Client: The target is a tetratricopeptide repeat protein from Zoogloea sp.

Target sequence: LSLSLDNLGQVAWARGALDEAETAYRESLDLRRQLAASGPDLPGAQDDLGYSLILLGLVEALRGELGLLREAETVLGALVRRFPDNPGYRAHWEQSKAALSAANDGPPAAGTSPA

Starting nanobody, numbered sequentially along the chain: QVQLVESGGGLVQAGGSLRLSCAASGRTFIILAMGWFRQAQGKEREFVATIDLVSGTPYYTNSVKGRFTISRDDATNTVYLQMNSLKPEDTAIYYCAAGPNLRYGGYPREENYNYWGQGTQVTVSS

Modelled complex:
Amino acid sequence: LSLSLDNLGQVAWARGALDEAETAYRESLDLRRQLAASGPDLPGAQDDLGYSLILLGLVEALRGELGLLREAETVLGALVRRFPDNPGYRAHWEQSKAALSAANDGPPAAGTSPA
Amino acid sequence: QVQLVESGGGLVQAGGSLRLSCAASGRTFIILAMGWFRQAQGKEREFVATIDLVSGTPYYTNSVKGRFTISRDDATNTVYLQMNSLKPEDTAIYYCAAGPNLRYGGYPREENYNYWGQGTQVTVSS
């Protein structure tokens, strides 16, 4: 179900329907949070959670909010420390760091004007 | 919103070379992968190559390995596809694609790319 919601969100985003994308990604994230909470020692659930945080986090970053991207970096960083040789976990962690760095250099936060 | 503009297509003899360019503009901070797909007349669109913009790692479909090289210029948000030793079967419309997510192992799949260019024709004559 979460993979299907991620795909729906991506299609909506490609059409410019950002509110639809956010809704789908938020539902996916909610499911991933439930799965991660029910199995806190399952690394795959943590990886899926981190990935969902990146997806919705990027949408939120377009609106000047970085909290979800920071959470993604934290979750995935912890996962990489536990499994330093897993290339998938590392790739997702690197994605979270790059997204956070790029978002800090991007458009101003909502409600602010450049001086 | 992100816009992708391809250039560099054209007609070339078999054995020749072309370099395609794809320039990204707009809110490009959300793009973590950029690449190329192609569609020959009467066929499904297929993956050609992509570059992970985070790691710089390129990925290629088997039929182009050793002949095509994907690269990037971060200063201009441009990705290049150098196509050498071209064959008639490389004839296609080449589309630039970009996306905010690149799940490990998912880079050949169209659904992981949510921005697309208009396409540029590459024709390789025998």
């Amino acid at each position: 179900l979460s993979l299907s919601l991620d795909n729906l969100g991506q299609v909506a985003w490609a059409r410019g329907a950002l509110d639809e994308a956010e809704t789908a990604y938020r539902e996916s994230l909610d499911l991933r949070r439930q799965l991660a909470a029910s199995g806190p020692d399952l690394p795959g659930a943590q990886d899926d959670l981190g990935y969902s945080l990146i997806l919705l986090g990027l949408v939120e970053a377009l609106r000047g909010e970085l909290g979800l991207l920071r959470e993604a970096e934290t979750v995935l960083g912890a996962l990489v420390r536990r499994f330093p040789d897993n290339p998938g976990y590392r790739a997702h962690w690197e994605q979270s760091k790059a997204a956070l760095s790029a978002a800090n250099d991007g458009p101003p936060a909502a409600g602010t004007s450049p001086a | 919103q992100v816009q992708l503009v391809e250039s560099g297509g054209g007609l070339v003899q078999a054995g020749g070379s072309l370099r395609l360019s794809c320039a990204a503009s707009g809110r490009t901070f959300i793009i973590l992968a950029m690449g190329w797909f192609r569609q020959a007349q009467g066929k499904e669109r297929e993956f050609v190559a992509t570059i992970d913009l985070v790691s710089g790692t390129p990925y290629y479909t088997n039929s182009v390995k050793g002949r095509f090289t994907i690269s990037r210029d971060d200063a201009t948000n441009t990705v290049y596809l150098q196509m050498n030793s071209l064959k008639p079967e490389d004839t296609a419309i080449y589309y630039c694609a970009a996306g905010p997510n690149l799940r490990y192992g998912g880079y050949p799949r169209e659904e992981n790319y949510n921005y697309w260019g208009q396409g540029t024709q590459v024709t390789v004559s025998s």

Consultant: The structures and binding effects here are all computed, so treat them as plausible guesses rather than measurements.

Client: What does R27S+N114T do to the binder?

Consultant: R27 sits in CDR1 and N114 in CDR3. Neither has contacts I can name, because the starting design has no reliable placement on the target. The variant is predicted to bind worse. Its placement is also uncertain, so contacts cannot explain the loss, and the start remains the running best.

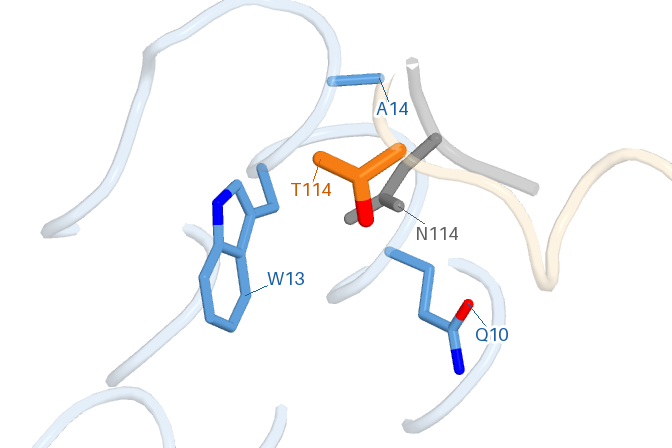
Binder substitution N114T near target Q10, W13 and A14, with the old side chain gray, the new one orange and target residues blue. Dashes in these pictures mark polar contacts in a single prediction; the text follows the consensus of the predictions, so the two can differ.

Client: And P100G+L102Y?

Consultant: Both are CDR3 positions without established partners. This is a predicted loss against the start, and the pair is dropped. No clear binding arrangement emerges. Glycine generally loosens a backbone that proline restrains, but I cannot tell whether that matters here.

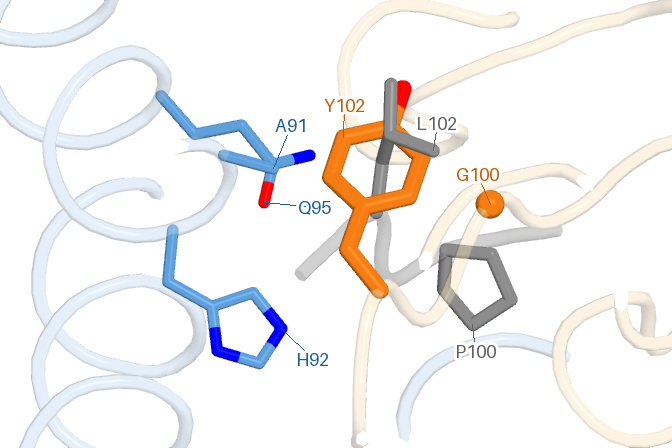
Binder substitutions P100G+L102Y, with target A91, H92 and Q95.

Client: How about Y104V+Y113R?

Consultant: Two CDR3 tyrosines, their contacts unknown, give way to a small branched side chain and a positively charged one. The combination is predicted to be damaging, so both tyrosines stay. With the binder still not docked convincingly, the cause is open.

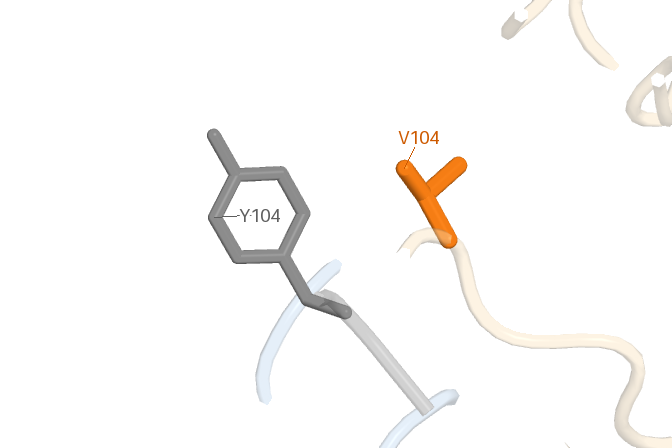
Binder substitution Y104V in close-up.

Client: What happens with I30N+Y104H?

Consultant: This puts more polar residues in CDR1 and CDR3, at positions with no dependable contacts to compare. The variant is predicted to bind worse than the start and is set aside. It offers no trustworthy interface from which to read a reason.

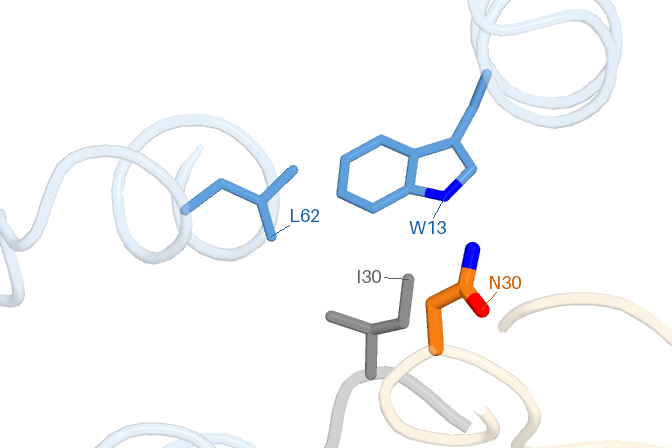
Binder substitution I30N, with target W13 and L62.

Client: What about F29I+L32F?

Consultant: CDR1 loses an aromatic ring at 29 and acquires one at 32, where the old residues have no assignable partners. The result is a predicted gain, and this variant becomes the running best.

The binder now takes a definite position. Its I29 rests against target L58, A61 and L62, while its F32 lies against target I54, L58 and Q95. These target residues form a largely hydrophobic helical surface, and covering it with nonpolar side chains plausibly anchors the loop. Since the substitutions arrive together, neither earns the credit alone.

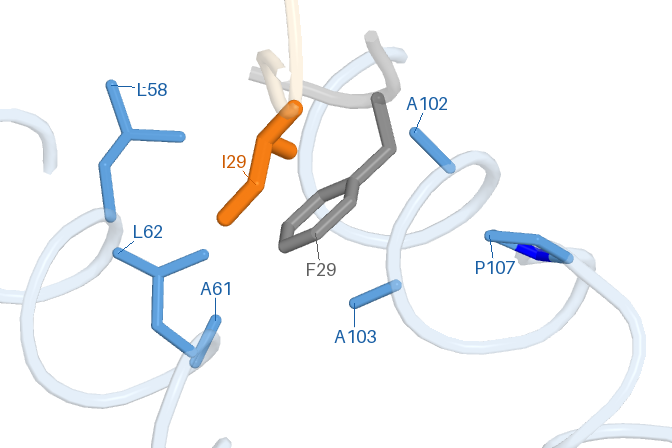
Binder substitution F29I, with target L58, A61, L62, A102 and A103.

Client: How does F32W+Y104E compare with that?

Consultant: Binder F32 covers target I54, L58 and Q95. Binder Y104 lies against target P87, G88 and A91 and has a backbone hydrogen bond with target H92. The modelled interface deteriorates sharply, leaving the running best unchanged.

The binder no longer docks reliably. Tryptophan may be too bulky for the phenylalanine's site, or charged glutamate may suit the small, mostly nonpolar residues around the tyrosine poorly.

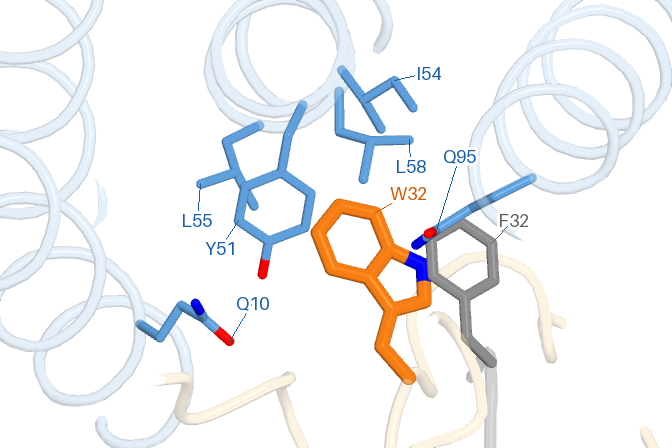
Binder substitution F32W, with target Y51, I54, L55, L58 and Q95.

Client: And L102D+N114G?

Consultant: In CDR3, L102 has a backbone hydrogen bond with target Q95, while N114 leans on target Q10 and hydrogen-bonds to its backbone. The predicted loss is large, and neither substitution is kept.

The variant's position is too uncertain to assign contacts. Glycine removes the side chain that meets target Q10, and aspartate may bring a charge that is costly to shield from water. Either could be responsible.

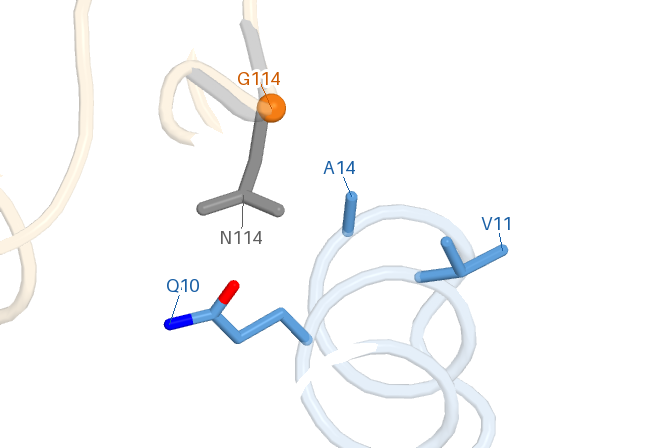
Binder substitution N114G, with target Q10, V11 and A14.

Client: What does Y104L+N114L give?

Consultant: It replaces the binder tyrosine beside target P87, G88, A91 and H92, and the asparagine bonded to target Q10. This variant is predicted to bind far worse and is discarded.

No credible docking remains. Leucine has neither a broad ring nor a hydrogen-bonding amide, which suggests that hydrophobicity alone is insufficient at one or both sites.

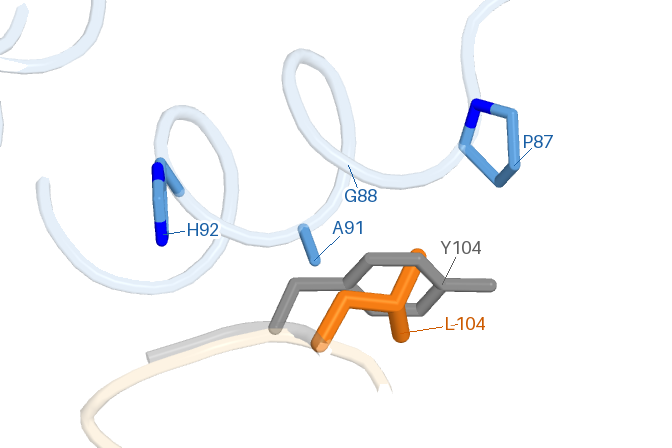
Binder substitution Y104L, with target P87, G88, A91 and H92.

Client: How about L102N+Y104T?

Consultant: Binder L102 has its backbone link to target Q95, and binder Y104 covers the patch around target G88. Replacing them is predicted to be severely damaging, so the running best stands.

I cannot place the new side chains reliably. Threonine may cover too little of that patch. Every replacement of binder Y104 so far accompanies a loss, hinting that tyrosine matters, though each comes with a second substitution.

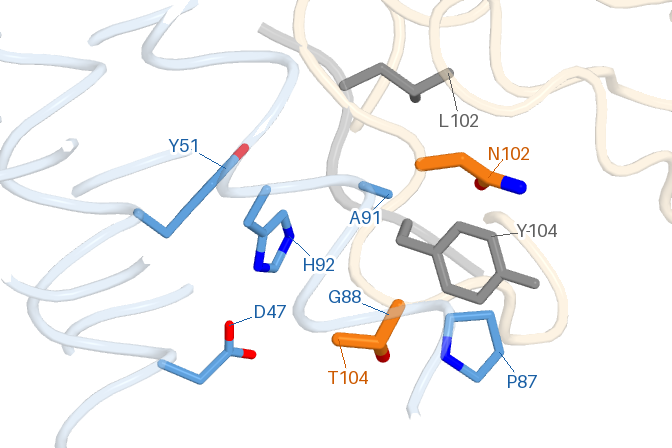
Binder substitutions L102N+Y104T, with target Y51, P87, G88, A91 and H92.

Client: What is the prediction for I31L+P100H?

Consultant: I31 in CDR1 has no consistent contact with the target, and P100 in CDR3 only grazes target L58. The modelled interface improves greatly, and both substitutions join the running best.

Binder H100 now sits against target W13, while binder L31 still has no steady partner. Histidine's flat, polar ring may pair well with the tryptophan, and removing proline may let the loop adjust. That makes P100H the more visible explanation, though an indirect contribution from I31L is possible. The gain comes even though binder N114 stops packing against target Q10.

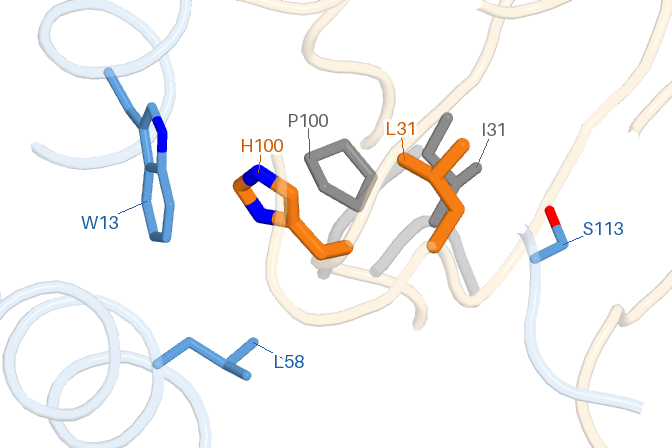
Binder substitutions I31L+P100H, with target W13 and L58.

Client: And L102G+E111V?

Consultant: Both lie in CDR3. In the running best, L102 has backbone hydrogen bonds with target Y51 and Q95, and E111 just brushes target Q10. The pair is predicted to be advantageous and is carried forward.

Binder G102 keeps both bonds, so they do not require the leucine side chain. Binder V111 settles against target N7. Glycine may ease the loop's turn, and valine may offer better packing than a scarcely engaged glutamate, but their effects cannot be separated. There are costs too: binder I29 loses touch with target L58 and A103, and binder N101 gives up a hydrogen bond to target Q10.

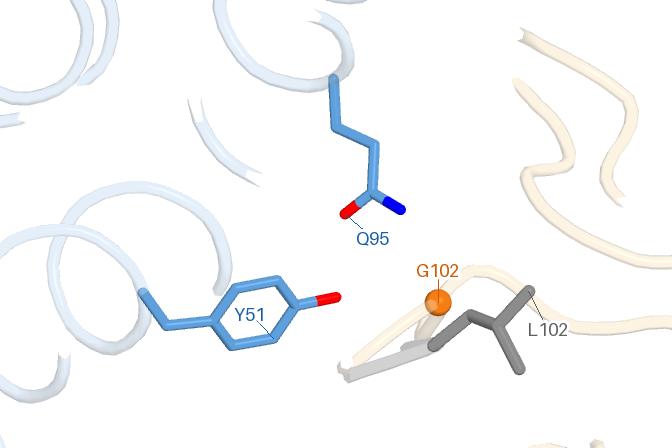
Binder substitution L102G, with target Y51 and Q95.

Client: What about D52T+G102A?

Consultant: D52 in CDR2 makes only glancing contact with target Q95, and binder G102 has the backbone bonds with target Y51 and Q95. A large predicted loss follows, and the running best holds.

The variant has no dependable placement, and the old contacts do not explain why. Alanine's size is a doubtful cause, since the larger leucine fits there in earlier designs. Binder D52 might instead help support the loops.

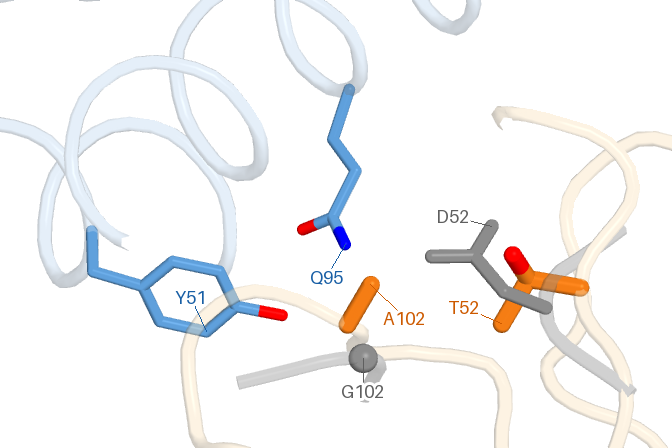
Binder substitutions D52T+G102A, with target Y51 and Q95.

Client: How does H100V+N101T fare?

Consultant: Binder H100 meets target W13. Its CDR3 neighbor N101 nestles against target Q10 and Y51, hydrogen-bonding to the latter. The variant is predicted to bind much worse and is not kept.

Its arrangement on the target is unresolved. Valine lacks histidine's ring, and threonine may not reproduce asparagine's hydrogen bond. Both also branch close to the backbone, which could distort this closely engaged stretch.

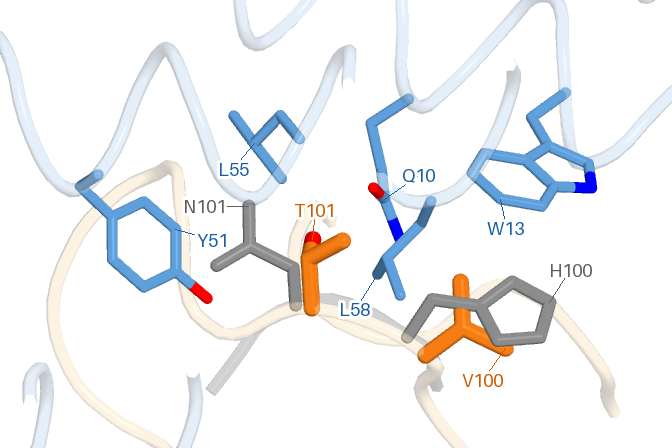
Binder substitutions H100V+N101T, with target Q10, W13 and Y51.

Client: And I30L+D52N?

Consultant: I30 in CDR1 presses against target A98 and A99, while binder D52 hardly reaches target Q95. The modelled interface deteriorates badly, so both original residues stay.

These are conservative substitutions, yet the binder loses its defined position. Isoleucine's shape may matter against the two alanines. Alternatively, aspartate may have a structural role, which would fit the loss with D52T as well. Neither idea is tested alone.

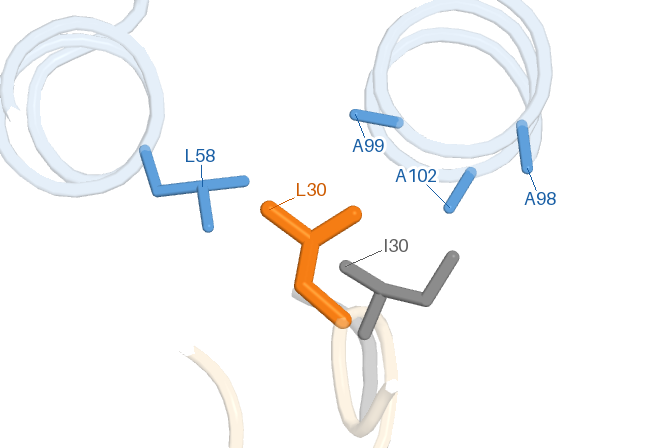
Binder substitution I30L, with target L58, A98, A99 and A102.

Client: What does F32L+Y115K do?

Consultant: Binder F32 contacts target I54, L58 and Q95, and Y115 in CDR3 lightly touches target W13. The pair is predicted to be highly damaging and is dropped.

No convincing complex results. Designs with leucine or tryptophan at binder position 32 all lack a reliable placement, suggesting that phenylalanine has a suitable size and shape. The new lysine could also contribute.

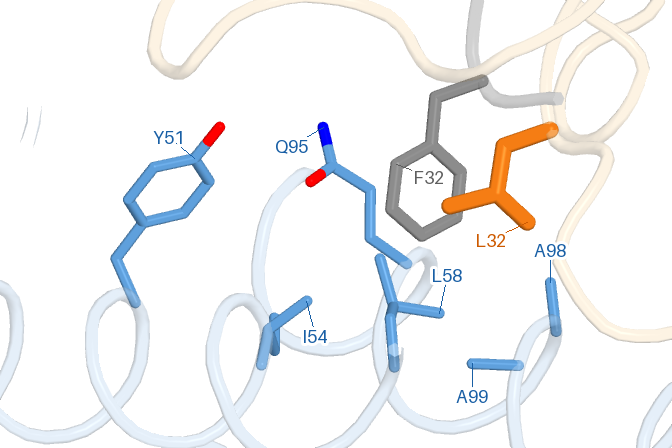
Binder substitution F32L, with target Y51, I54, L58 and Q95.

Client: How about I30P+H100F?

Consultant: Binder I30 rests on target A98 and A99, and binder H100 on target W13. This brings a large predicted loss, and the running best is unchanged.

The new contacts cannot be assigned. Proline could bend CDR1 away from the alanines, while phenylalanine keeps a ring but lacks histidine's polarity and smaller size. Either might upset the fit.

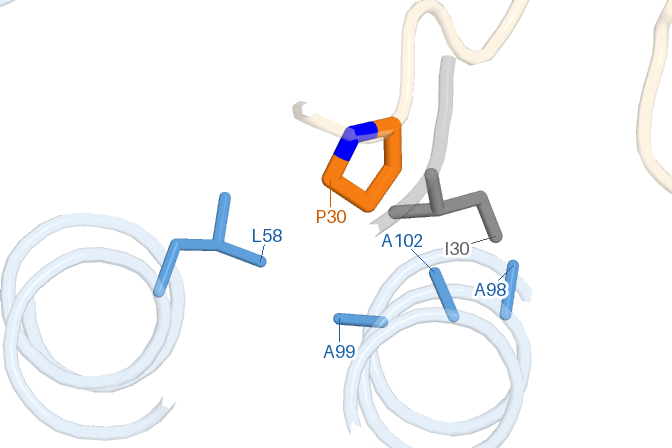
Binder substitution I30P, with target L58, A98, A99 and A102.

Client: Which design is best overall?

Consultant: The one carrying F29I+I31L+L32F+P100H+L102G+E111V. It is predicted to bind far better than the start, although confidence in its modelled interface is only moderate.

Final sequence: QVQLVESGGGLVQAGGSLRLSCAASGRTIILFAMGWFRQAQGKEREFVATIDLVSGTPYYTNSVKGRFTISRDDATNTVYLQMNSLKPEDTAIYYCAAGHNGRYGGYPREVNYNYWGQGTQVTVSS

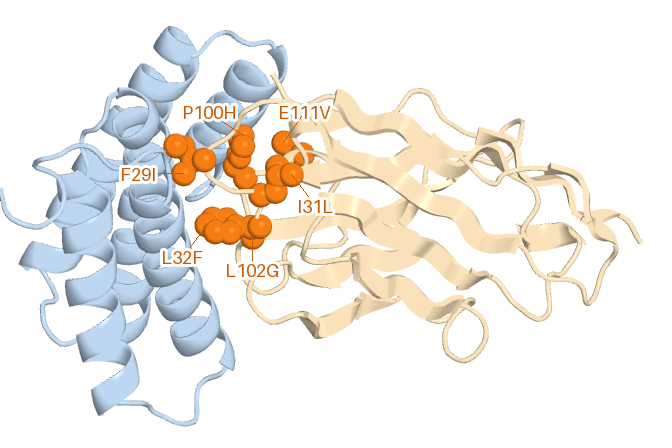
The whole final complex, with the target pale blue, the binder pale orange and side chains that differ from the start as orange spheres.

Client: So what does this target want from a binder?

Consultant: The predictions favor closely fitted nonpolar side chains over its helices. In CDR1, that means I29 against target A61 and L62, I30 against target A98 and A99, and F32 against target I54, L58 and Q95. V54 in CDR2 extends the coverage to target E94, Q95 and A98.

In CDR3 they favor mixed chemistry: histidine at 100 against target W13, asparagine at 101 bonding to target Y51, and glycine at 102 with backbone bonds to target Y51 and Q95. Binder Y104 covers target P87, G88 and H92. Binder R103 forms a salt bridge with target D48 but also lies near the like-charged target R32, and no variant tests it. Farther along, binder V111 meets target N7, binder N112 and N114 hydrogen-bond with target Q10, and N114 also touches target A14.

On the binder, the predictions argue against resizing F32, replacing Y104, disturbing H100 and N101, or removing the amide at 114. They also counsel caution with even conservative substitutions at I30 and D52. Because every variant changes two residues, each of these single-position preferences remains an inference.